Biochemist: What surface of the type III effector HopPmaJ(Pto) does this nanobody cover, and how do we know?

Structural biologist: A patch of helices and neighbouring loops. Every structure and outcome here is computed, with nothing measured in an assay.

Biochemist: The target sequence is: MTDFQQAQTEFLQQLEQDDHVFANTLAFIEQWYDFTPSAFQNGSVANAVDQNQGSCKVFALSQLLELTKEQTLQCFGEHYRDVLATPDVDNHHNLRRVLAEGTGNITFASFPLVVKA

The starting nanobody is: QVKLEESGGGLVQAGGSLRLSCAASGRTFDDYELGWFRQTPGKERELVAAINFIGGSTHYADSVKGRFTISRDNAKSTVYLQMNSLKPEDTAVYYCAAKSLLDTGTYWGPGTQVTVSS

The two are predicted to dock like this:
Amino acid sequence: MTDFQQAQTEFLQQLEQDDHVFANTLAFIEQWYDFTPSAFQNGSVANAVDQNQGSCKVFALSQLLELTKEQTLQCFGEHYRDVLATPDVDNHHNLRRVLAEGTGNITFASFPLVVKA
Amino acid sequence: QVKLEESGGGLVQAGGSLRLSCAASGRTFDDYELGWFRQTPGKERELVAAINFIGGSTHYADSVKGRFTISRDNAKSTVYLQMNSLKPEDTAVYYCAAKSLLDTGTYWGPGTQVTVSS
């Protein structure tokens, strides 16, 4: 089992934990992927290349690893929990769209993640 | 919500050094992109330095490269700007900024004055 395969397995197990935080997801991506900022569309939520690049990373990771809707939301850690606790707040539009509609209809101007060599 | 407050500004002679600090309170600090901007009266605010959420990647304006260093201490919820070899052209109000990775907003501190005398 490669170091990457072991890290991926551990990351996926951690997603299910109550103490998983968004910084853990960002750190996993930073360690194993090269990121290039991209504009992206998430259903009706449009994101310019200089907007919401944390969501950009998660959604690209979700497509590469074929994550479920729940796993994708879990990548956002405490922010997913906050969204669940605040159904009437007008923030975190990308995360709320995925919560309501799932991970379909997410497209990138240029796919933003490449596994490090 | 993140609330930012700068400190460490003041009057210094050309060639001198200052260290600016920006303390953050509120939510966690470690999933924001952080930066320092500066502004002189009548001009647009310009980026001076930026640092990613872990501190692994930094960016500097050409005018400050080699003289200024940005760093962050997530345990203290603080970002720093070490300013060396200061020039009169560095005179400005310096602002700390935190950009959300998950929303379109940027949080700003109230600013701290740096004045470099010749």
């Amino acid at each position: 089992m490669t170091d990457f395969q072991q890290a991926q397995t551990e990351f996926l197990q951690q997603l299910e934990q109550d103490d998983h935080v968004f910084a853990n997801t960002l750190a996993f991506i930073e360690q194993w992927y090269d990121f290039t900022p991209s504009a992206f569309q998430n259903g009706s939520v449009a994101n310019a290349v200089d907007q919401n690049q944390g969501s950009c990373k998660v959604f690209a990771l979700s497509q590469l690893l074929e994550l479920t809707k729940e796993q994708t939301l879990q990548c956002f850690g405490e922010h997913y929990r906050d969204v669940l606790a605040t159904p009437d707040v007008d923030n975190h539009h990308n995360l709320r769209r995925v919560l309501a509609e799932g991970t379909g209809n997410i497209t990138f101007a240029s796919f933003p993640l490449v596994v490090k060599a | 919500q993140v609330k930012l407050e700068e400190s460490g500004g003041g009057l210094v002679q050309a060639g001198g050094s200052l260290r600016l600090s920006c303390a953050a309170s509120g939510r966690t600090f470690d999933d924001y992109e952080l930066g320092w901007f500066r502004q002189t009266p009548g001009k647009e605010r310009e980026l001076v330095a930026a640092i990613n959420f872990i501190g692994g990647s930094t960016h500097y304006a050409d005018s400050v490269k080699g003289r200024f260093t940005i760093s962050r201490d997530n345990a203290k919820s603080t970002v720093y700007l070490q300013m060396n070899s200061l020039k009169p052209e560095d005179t400005a109000v310096y602002y700390c900024a935190a950009k959300s990775l998950l929303d379109t907003g940027t949080y700003w501190g109230p600013g701290t004055q740096v004045t470099v005398s010749s």

Numbering runs sequentially along each chain, without an antibody scheme. The first round combines p.Asp31Glu and p.Asp103Gly. In CDR1, Asp31 packs against target Phe22 and hydrogen-bonds to His79; in CDR3, Asp103 hydrogen-bonds to target Asn52 and His92. Is affinity gained or lost?

Structural biologist: Predicted affinity falls, and no reliable pose emerges. Glycine has no side chain to offer target His92, which may contribute.

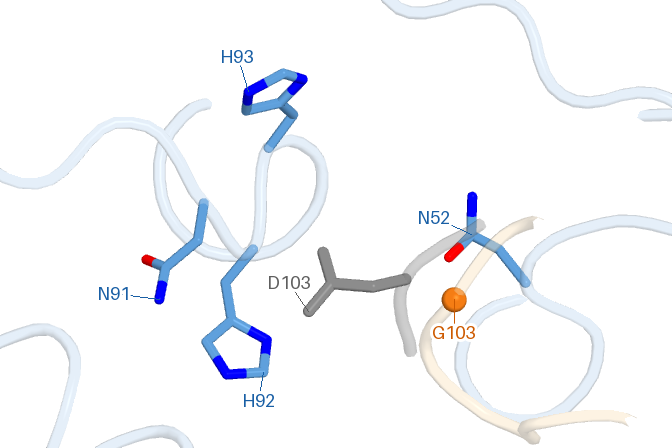
The site of p.Asp103Gly by target Asn52 and His92, with the old side chain gray, the new orange and target residues blue. Throughout, dashed lines are the polar contacts of just the one model drawn; the text counts only contacts that most of the models share.

Biochemist: Next come p.Asn52His and p.Lys99His. Binder Asn52, in CDR2, grazes target Glu30, while Lys99, in CDR3, hydrogen-bonds to the target's Asp50 backbone. How does binding change?

Structural biologist: Predicted binding erodes sharply, leaving no trustworthy pose. Histidine may lack lysine's reach.

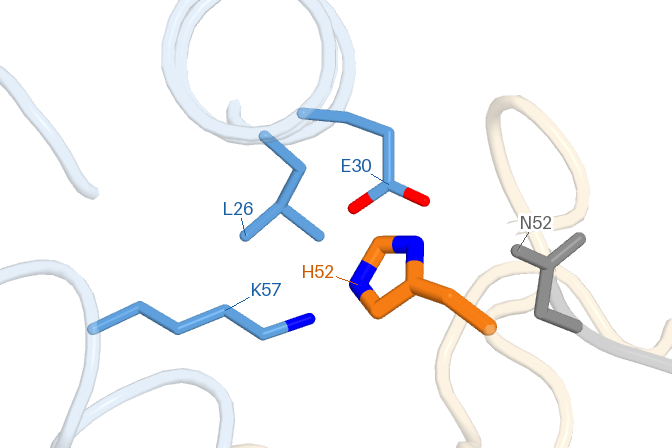
Mutation p.Asn52His near target Leu26, Glu30 and Lys57.

Biochemist: Consider p.Ile54Asn and p.Thr104Ile. CDR2's Ile54 has no steady contact, and CDR3's Thr104 rests on target Gln51. Keep or toss?

Structural biologist: Keep; predicted binding improves, making this the reference, our best so far. Asn54 hydrogen-bonds to target Glu30, and Ile104 still rests on Gln51. An amide suits a carboxylate, though either mutation could be responsible.

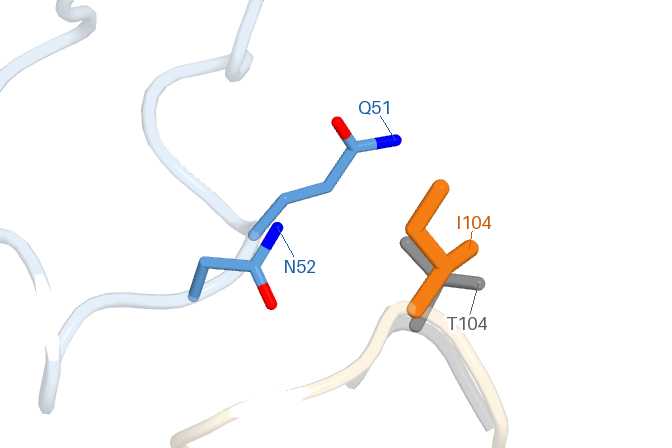
Mutation p.Thr104Ile beside target Gln51 and Asn52.

Biochemist: Would p.Phe53Val with p.Ile104Ser hurt the grip? CDR2's Phe53 lies against target Leu26 and Glu30, and Ile104 against Gln51.

Structural biologist: Yes, modelled binding weakens. Val53 retains only Leu26, and Ser104 just brushes target Gln51 and Asn52. Smaller side chains probably bury less surface, despite a new backbone bond from binder Leu101 to target Gln53.

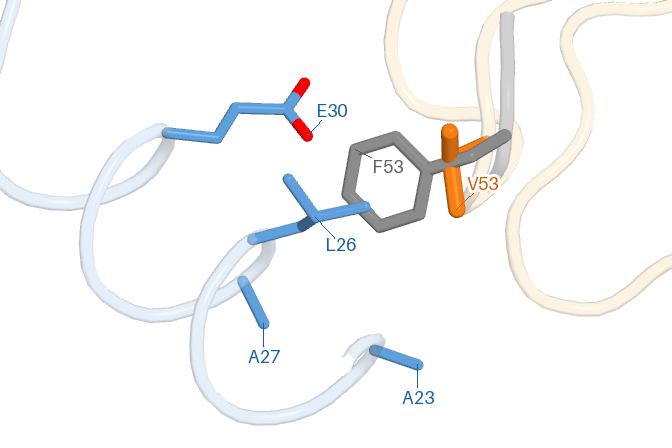
Mutation p.Phe53Val facing target Ala23, Leu26, Ala27 and Glu30.

Biochemist: Now p.Phe53Trp at that same site, plus p.Leu101Val. CDR3's Leu101 packs against target Phe22 and bonds backbone to backbone with Gly54. Gain or loss?

Structural biologist: A large predicted loss, without a dependable pose. Shorter, beta-branched valine may fit Phe22 poorly, but the mutations aren't separated.

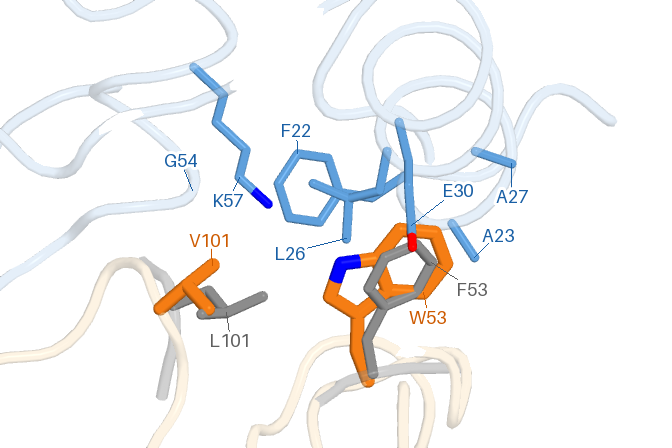
Mutations p.Leu101Val and p.Phe53Trp laid onto the earlier pose, near target Phe22, Leu26 and Glu30.

Biochemist: What do p.Asp31Ser and p.Phe53Trp do? Asp31 touches target Phe22 and bonds to His79, close to the like-charged Glu78; Phe53 still covers Leu26 and Glu30.

Structural biologist: They greatly boost predicted binding and give the new reference. Trp53 spreads over target Ala23, Leu26 and Ala27 and hydrogen-bonds to Glu30, which phenylalanine's ring cannot do. Ser31 keeps the His79 bond, presumably without repulsion. Binder Thr28 also settles against target His79, and Leu101 bonds to the target's Gln53 backbone. Tryptophan evidently fits, casting suspicion on valine in the previous round.

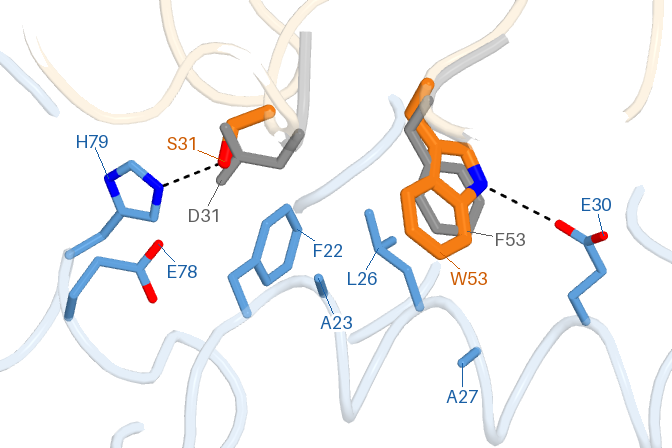
Mutations p.Phe53Trp and p.Asp31Ser by target Leu26, Glu30, Glu78 and His79.

Biochemist: Take p.Lys99Asn and p.Leu102Ser. Lys99 holds the target's Asp50 backbone, and CDR3's Leu102 nestles among target Phe22, Gly54, Ser55, Phe76 and His79. Keep or toss?

Structural biologist: Toss; predicted binding is far worse, and the pose is uncertain. Small, polar serine probably leaves that aromatic pocket underfilled, and asparagine may fall short of Asp50.

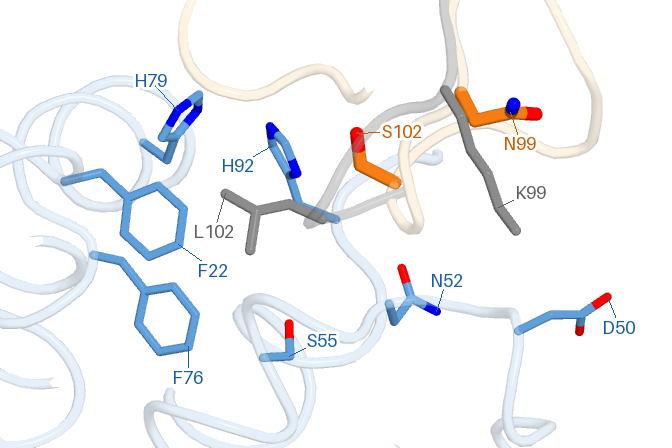
Mutations p.Leu102Ser and p.Lys99Asn laid onto the earlier pose, near target Phe22, Asp50 and Phe76.

Biochemist: Would p.Thr28Val and p.Asn54Gln hurt? CDR1's Thr28 leans on target Glu78 and His79, and Asn54 bonds to Glu30.

Structural biologist: Yes, badly, in the prediction. Neither new residue holds a steady contact, and Trp53 loses its Glu30 bond too. Glutamine may be too long to position its amide.

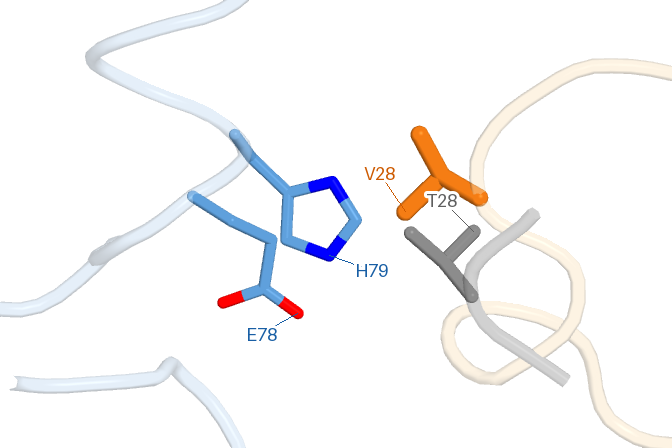
Mutation p.Thr28Val beside target Glu78 and His79.

Biochemist: Here p.Thr28Val, at the Glu78 and His79 contact, comes with p.Leu102Val in the aromatic pocket. Does affinity rise or fall?

Structural biologist: Neither; predicted affinity is about level, so the reference stands. Val28 keeps threonine's contacts, suggesting glutamine was the earlier problem. Val102 packs against target Phe22, Phe76, His79 and His92, its backbone bonding to His92, while Leu101 trades its backbone bond with target Gln53 for Ser55. A smaller hydrophobe seems acceptable.

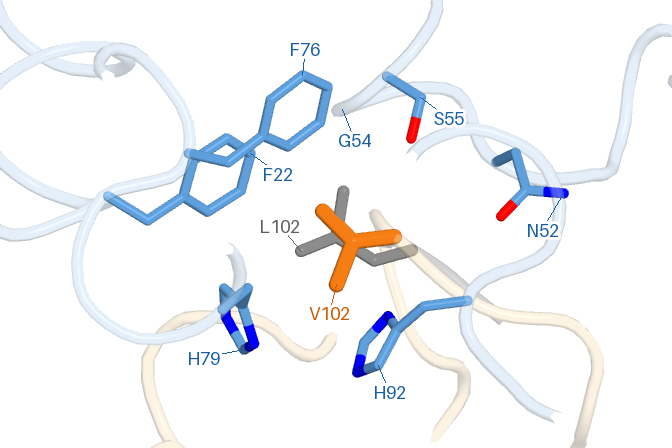
Mutation p.Leu102Val among target Phe22, Phe76, His79 and His92.

Biochemist: How do p.Arg27Asn and p.Asp103Glu affect binding? CDR1's Arg27 forms a salt bridge with target Asp82; Asp103 touches Asn91 and bonds to target Asn52 and His92.

Structural biologist: They leave predicted binding much as it is, and the reference stays. Asn27 has no stable partner, while Glu103 reproduces aspartate's contacts. The salt bridge may be dispensable, or glutamate may offset its loss.

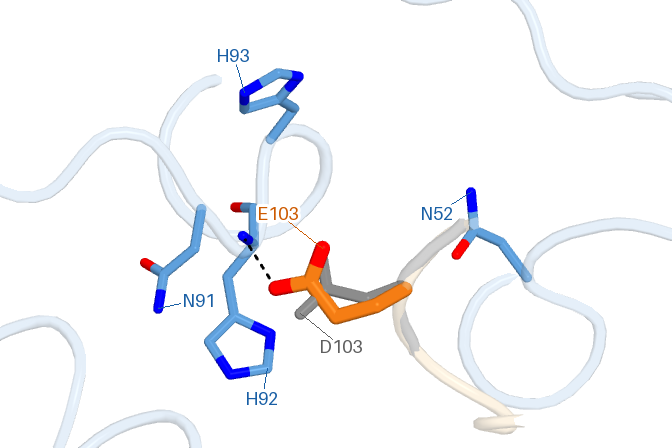
Mutation p.Asp103Glu by target Asn52, Asn91 and His92.

Biochemist: Then p.Asn54Ile and p.Ile104Ser, where the reference bonds to target Glu30 and packs against Gln51. Keep or toss?

Structural biologist: Toss; modelled binding drops steeply. Ile54 lies on target Ala23, Leu26 and Ala27, apparently crowding Trp53, which loses Ala27 and its Glu30 bond. Ser104 only skims target Asn52, and Thr28 leaves His79. New bonds from binder Ser57 to Glu30 and Leu101 to target Ser55 don't compensate.

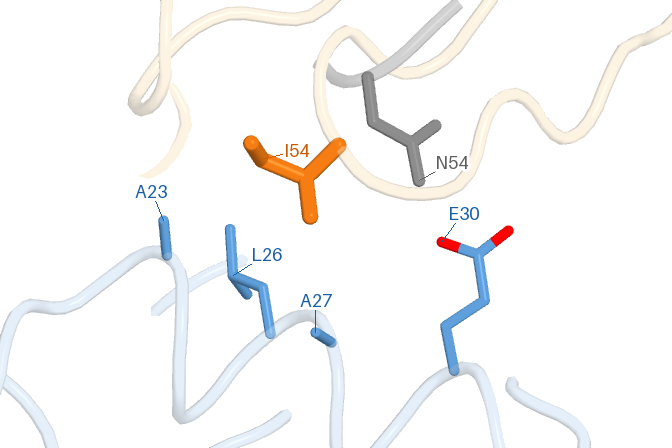
Mutation p.Asn54Ile against target Ala23, Leu26, Ala27 and Glu30.

Biochemist: Would p.Lys99Thr and p.Leu102Thr, at the Asp50 backbone bond and the aromatic pocket, loosen the grip?

Structural biologist: Yes, predicted binding weakens greatly, with no convincing pose. Threonine resembles the tolerated valine in shape, so its hydroxyl in the pocket, the missing lysine, or both may be responsible.

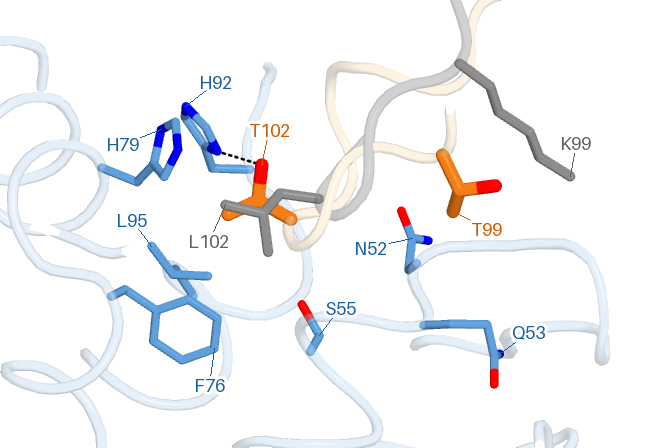
Mutations p.Leu102Thr and p.Lys99Thr near target Asn52, Phe76, His79 and His92.

Biochemist: Next are p.Asp30Ser and p.Asn54Ile. CDR1's Asp30 sits near the similarly charged target Glu78, and Asn54 bonds to Glu30. Gain or loss?

Structural biologist: A large computed loss. Ser30 lightly touches target Ala23, Leu26 and Glu78, and Ile54 merely grazes Glu30. Losing asparagine's hydrogen bond is again a plausible cause.

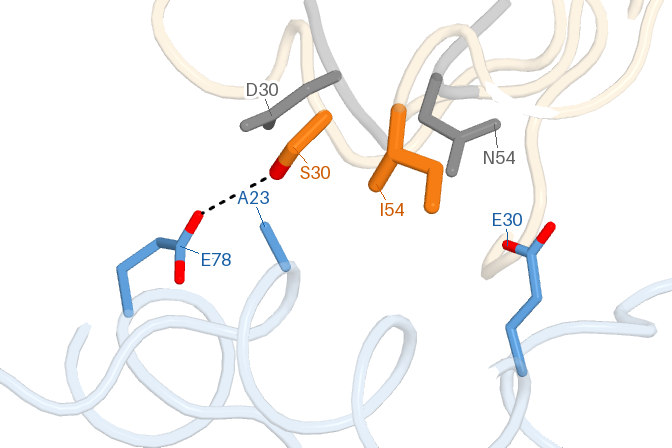
Mutations p.Asp30Ser and p.Asn54Ile near target Ala23, Glu30 and Glu78.

Biochemist: What about p.Arg27Leu and p.Asp103Ile, at the salt bridge to target Asp82 and the bonds to target Asn52 and His92?

Structural biologist: Predicted binding erodes severely, and no pose is reliable. Arg27 has been replaced before without a net penalty, so I suspect isoleucine, whose side chain cannot hydrogen-bond to His92.

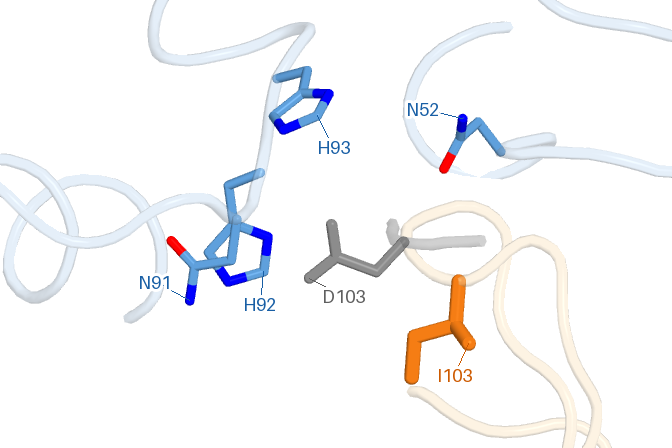
Mutation p.Asp103Ile laid onto the earlier pose, by target Asn52, Asn91 and His92.

Biochemist: Now p.Asp30Ser, near target Glu78, joins p.Ile104Leu, at the Gln51 contact. Keep or toss?

Structural biologist: Either; predicted binding hardly moves, so the reference remains. Ser30 brushes target Ala23 and Leu26, and Leu104 preserves the Gln51 packing. Serine seems harmless here, further implicating Ile54 in its earlier pairing.

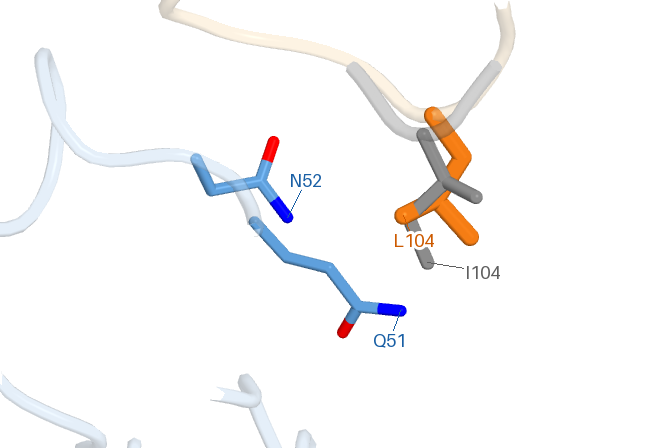
Mutation p.Ile104Leu beside target Gln51 and Asn52.

Biochemist: Would p.Asp30Asn and p.Asp103Pro hurt? Those aspartates respectively neighbour target Glu78 and bond to target Asn52 and His92.

Structural biologist: Yes, modelled binding is much weaker, with no credible pose. Proline lacks both a backbone NH and a carboxylate, making it the likelier cause.

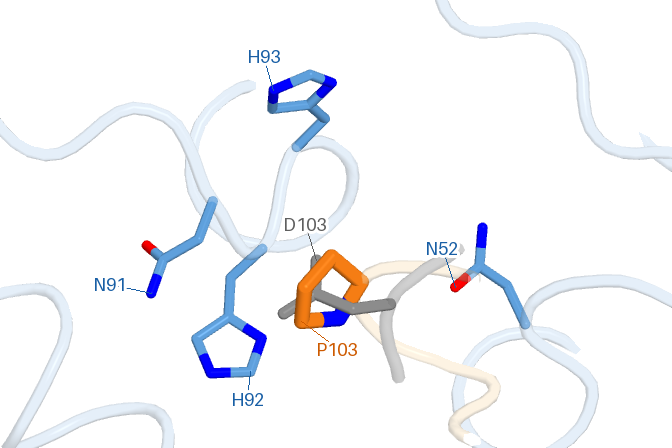
Mutation p.Asp103Pro laid onto the earlier pose, by target Asn52, Asn91 and His92.

Biochemist: Consider p.Thr28Ser and p.Asp103Glu. Thr28 rests on target Glu78 and His79, and Asp103 engages target Asn52, Asn91 and His92. Is affinity gained or lost?

Structural biologist: Gained, in the prediction, and this becomes the reference. Ser28 hydrogen-bonds to Glu78, while Glu103 keeps aspartate's contacts. The new bond is a plausible explanation, though neither mutation appears alone.

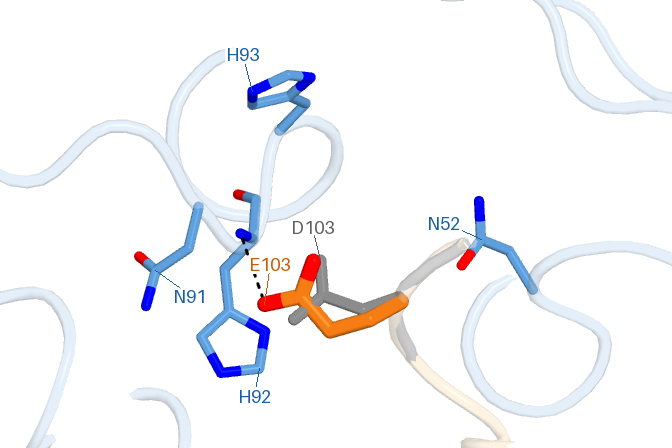
Mutation p.Asp103Glu alongside target Asn52, Asn91 and His92.

Biochemist: Which design is best overall?

Structural biologist: That last one, carrying p.Thr28Ser, p.Asp31Ser, p.Phe53Trp, p.Ile54Asn, p.Asp103Glu and p.Thr104Ile. Its interface is confidently modelled, and it is predicted to bind far better than the start.

Its sequence is: QVKLEESGGGLVQAGGSLRLSCAASGRSFDSYELGWFRQTPGKERELVAAINWNGGSTHYADSVKGRFTISRDNAKSTVYLQMNSLKPEDTAVYYCAAKSLLEIGTYWGPGTQVTVSS

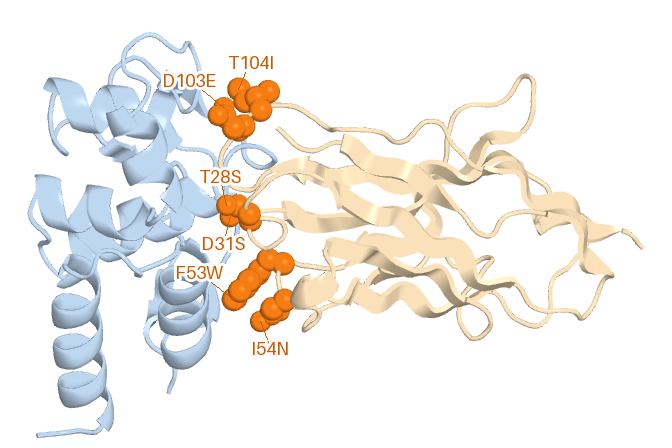
The final complex, with the target pale blue, the binder pale orange and side chains differing from the start as orange spheres.

Biochemist: So what does this target want from a binder?

Structural biologist: In CDR2, the predictions favor Trp53 across the target's Leu26 helix, with it and Asn54 hydrogen-bonding to Glu30. In CDR1, they favor small hydroxyl side chains at 28 and 31, facing target Glu78 and His79; positions 27 and 30 seem more forgiving. In CDR3, they favor Lys99 reaching the target's Asp50 backbone, Leu101 on Phe22, leucine or valine at 102 in the aromatic pocket, a carboxylate at 103 for His92, and isoleucine or leucine at 104 against Gln51.

Since the mutations come in pairs, the warnings are inferences: avoid shortening 99 or 101, polar residues at 102, removing the acid at 103, valine at 53, serine at 104, and isoleucine or glutamine at 54.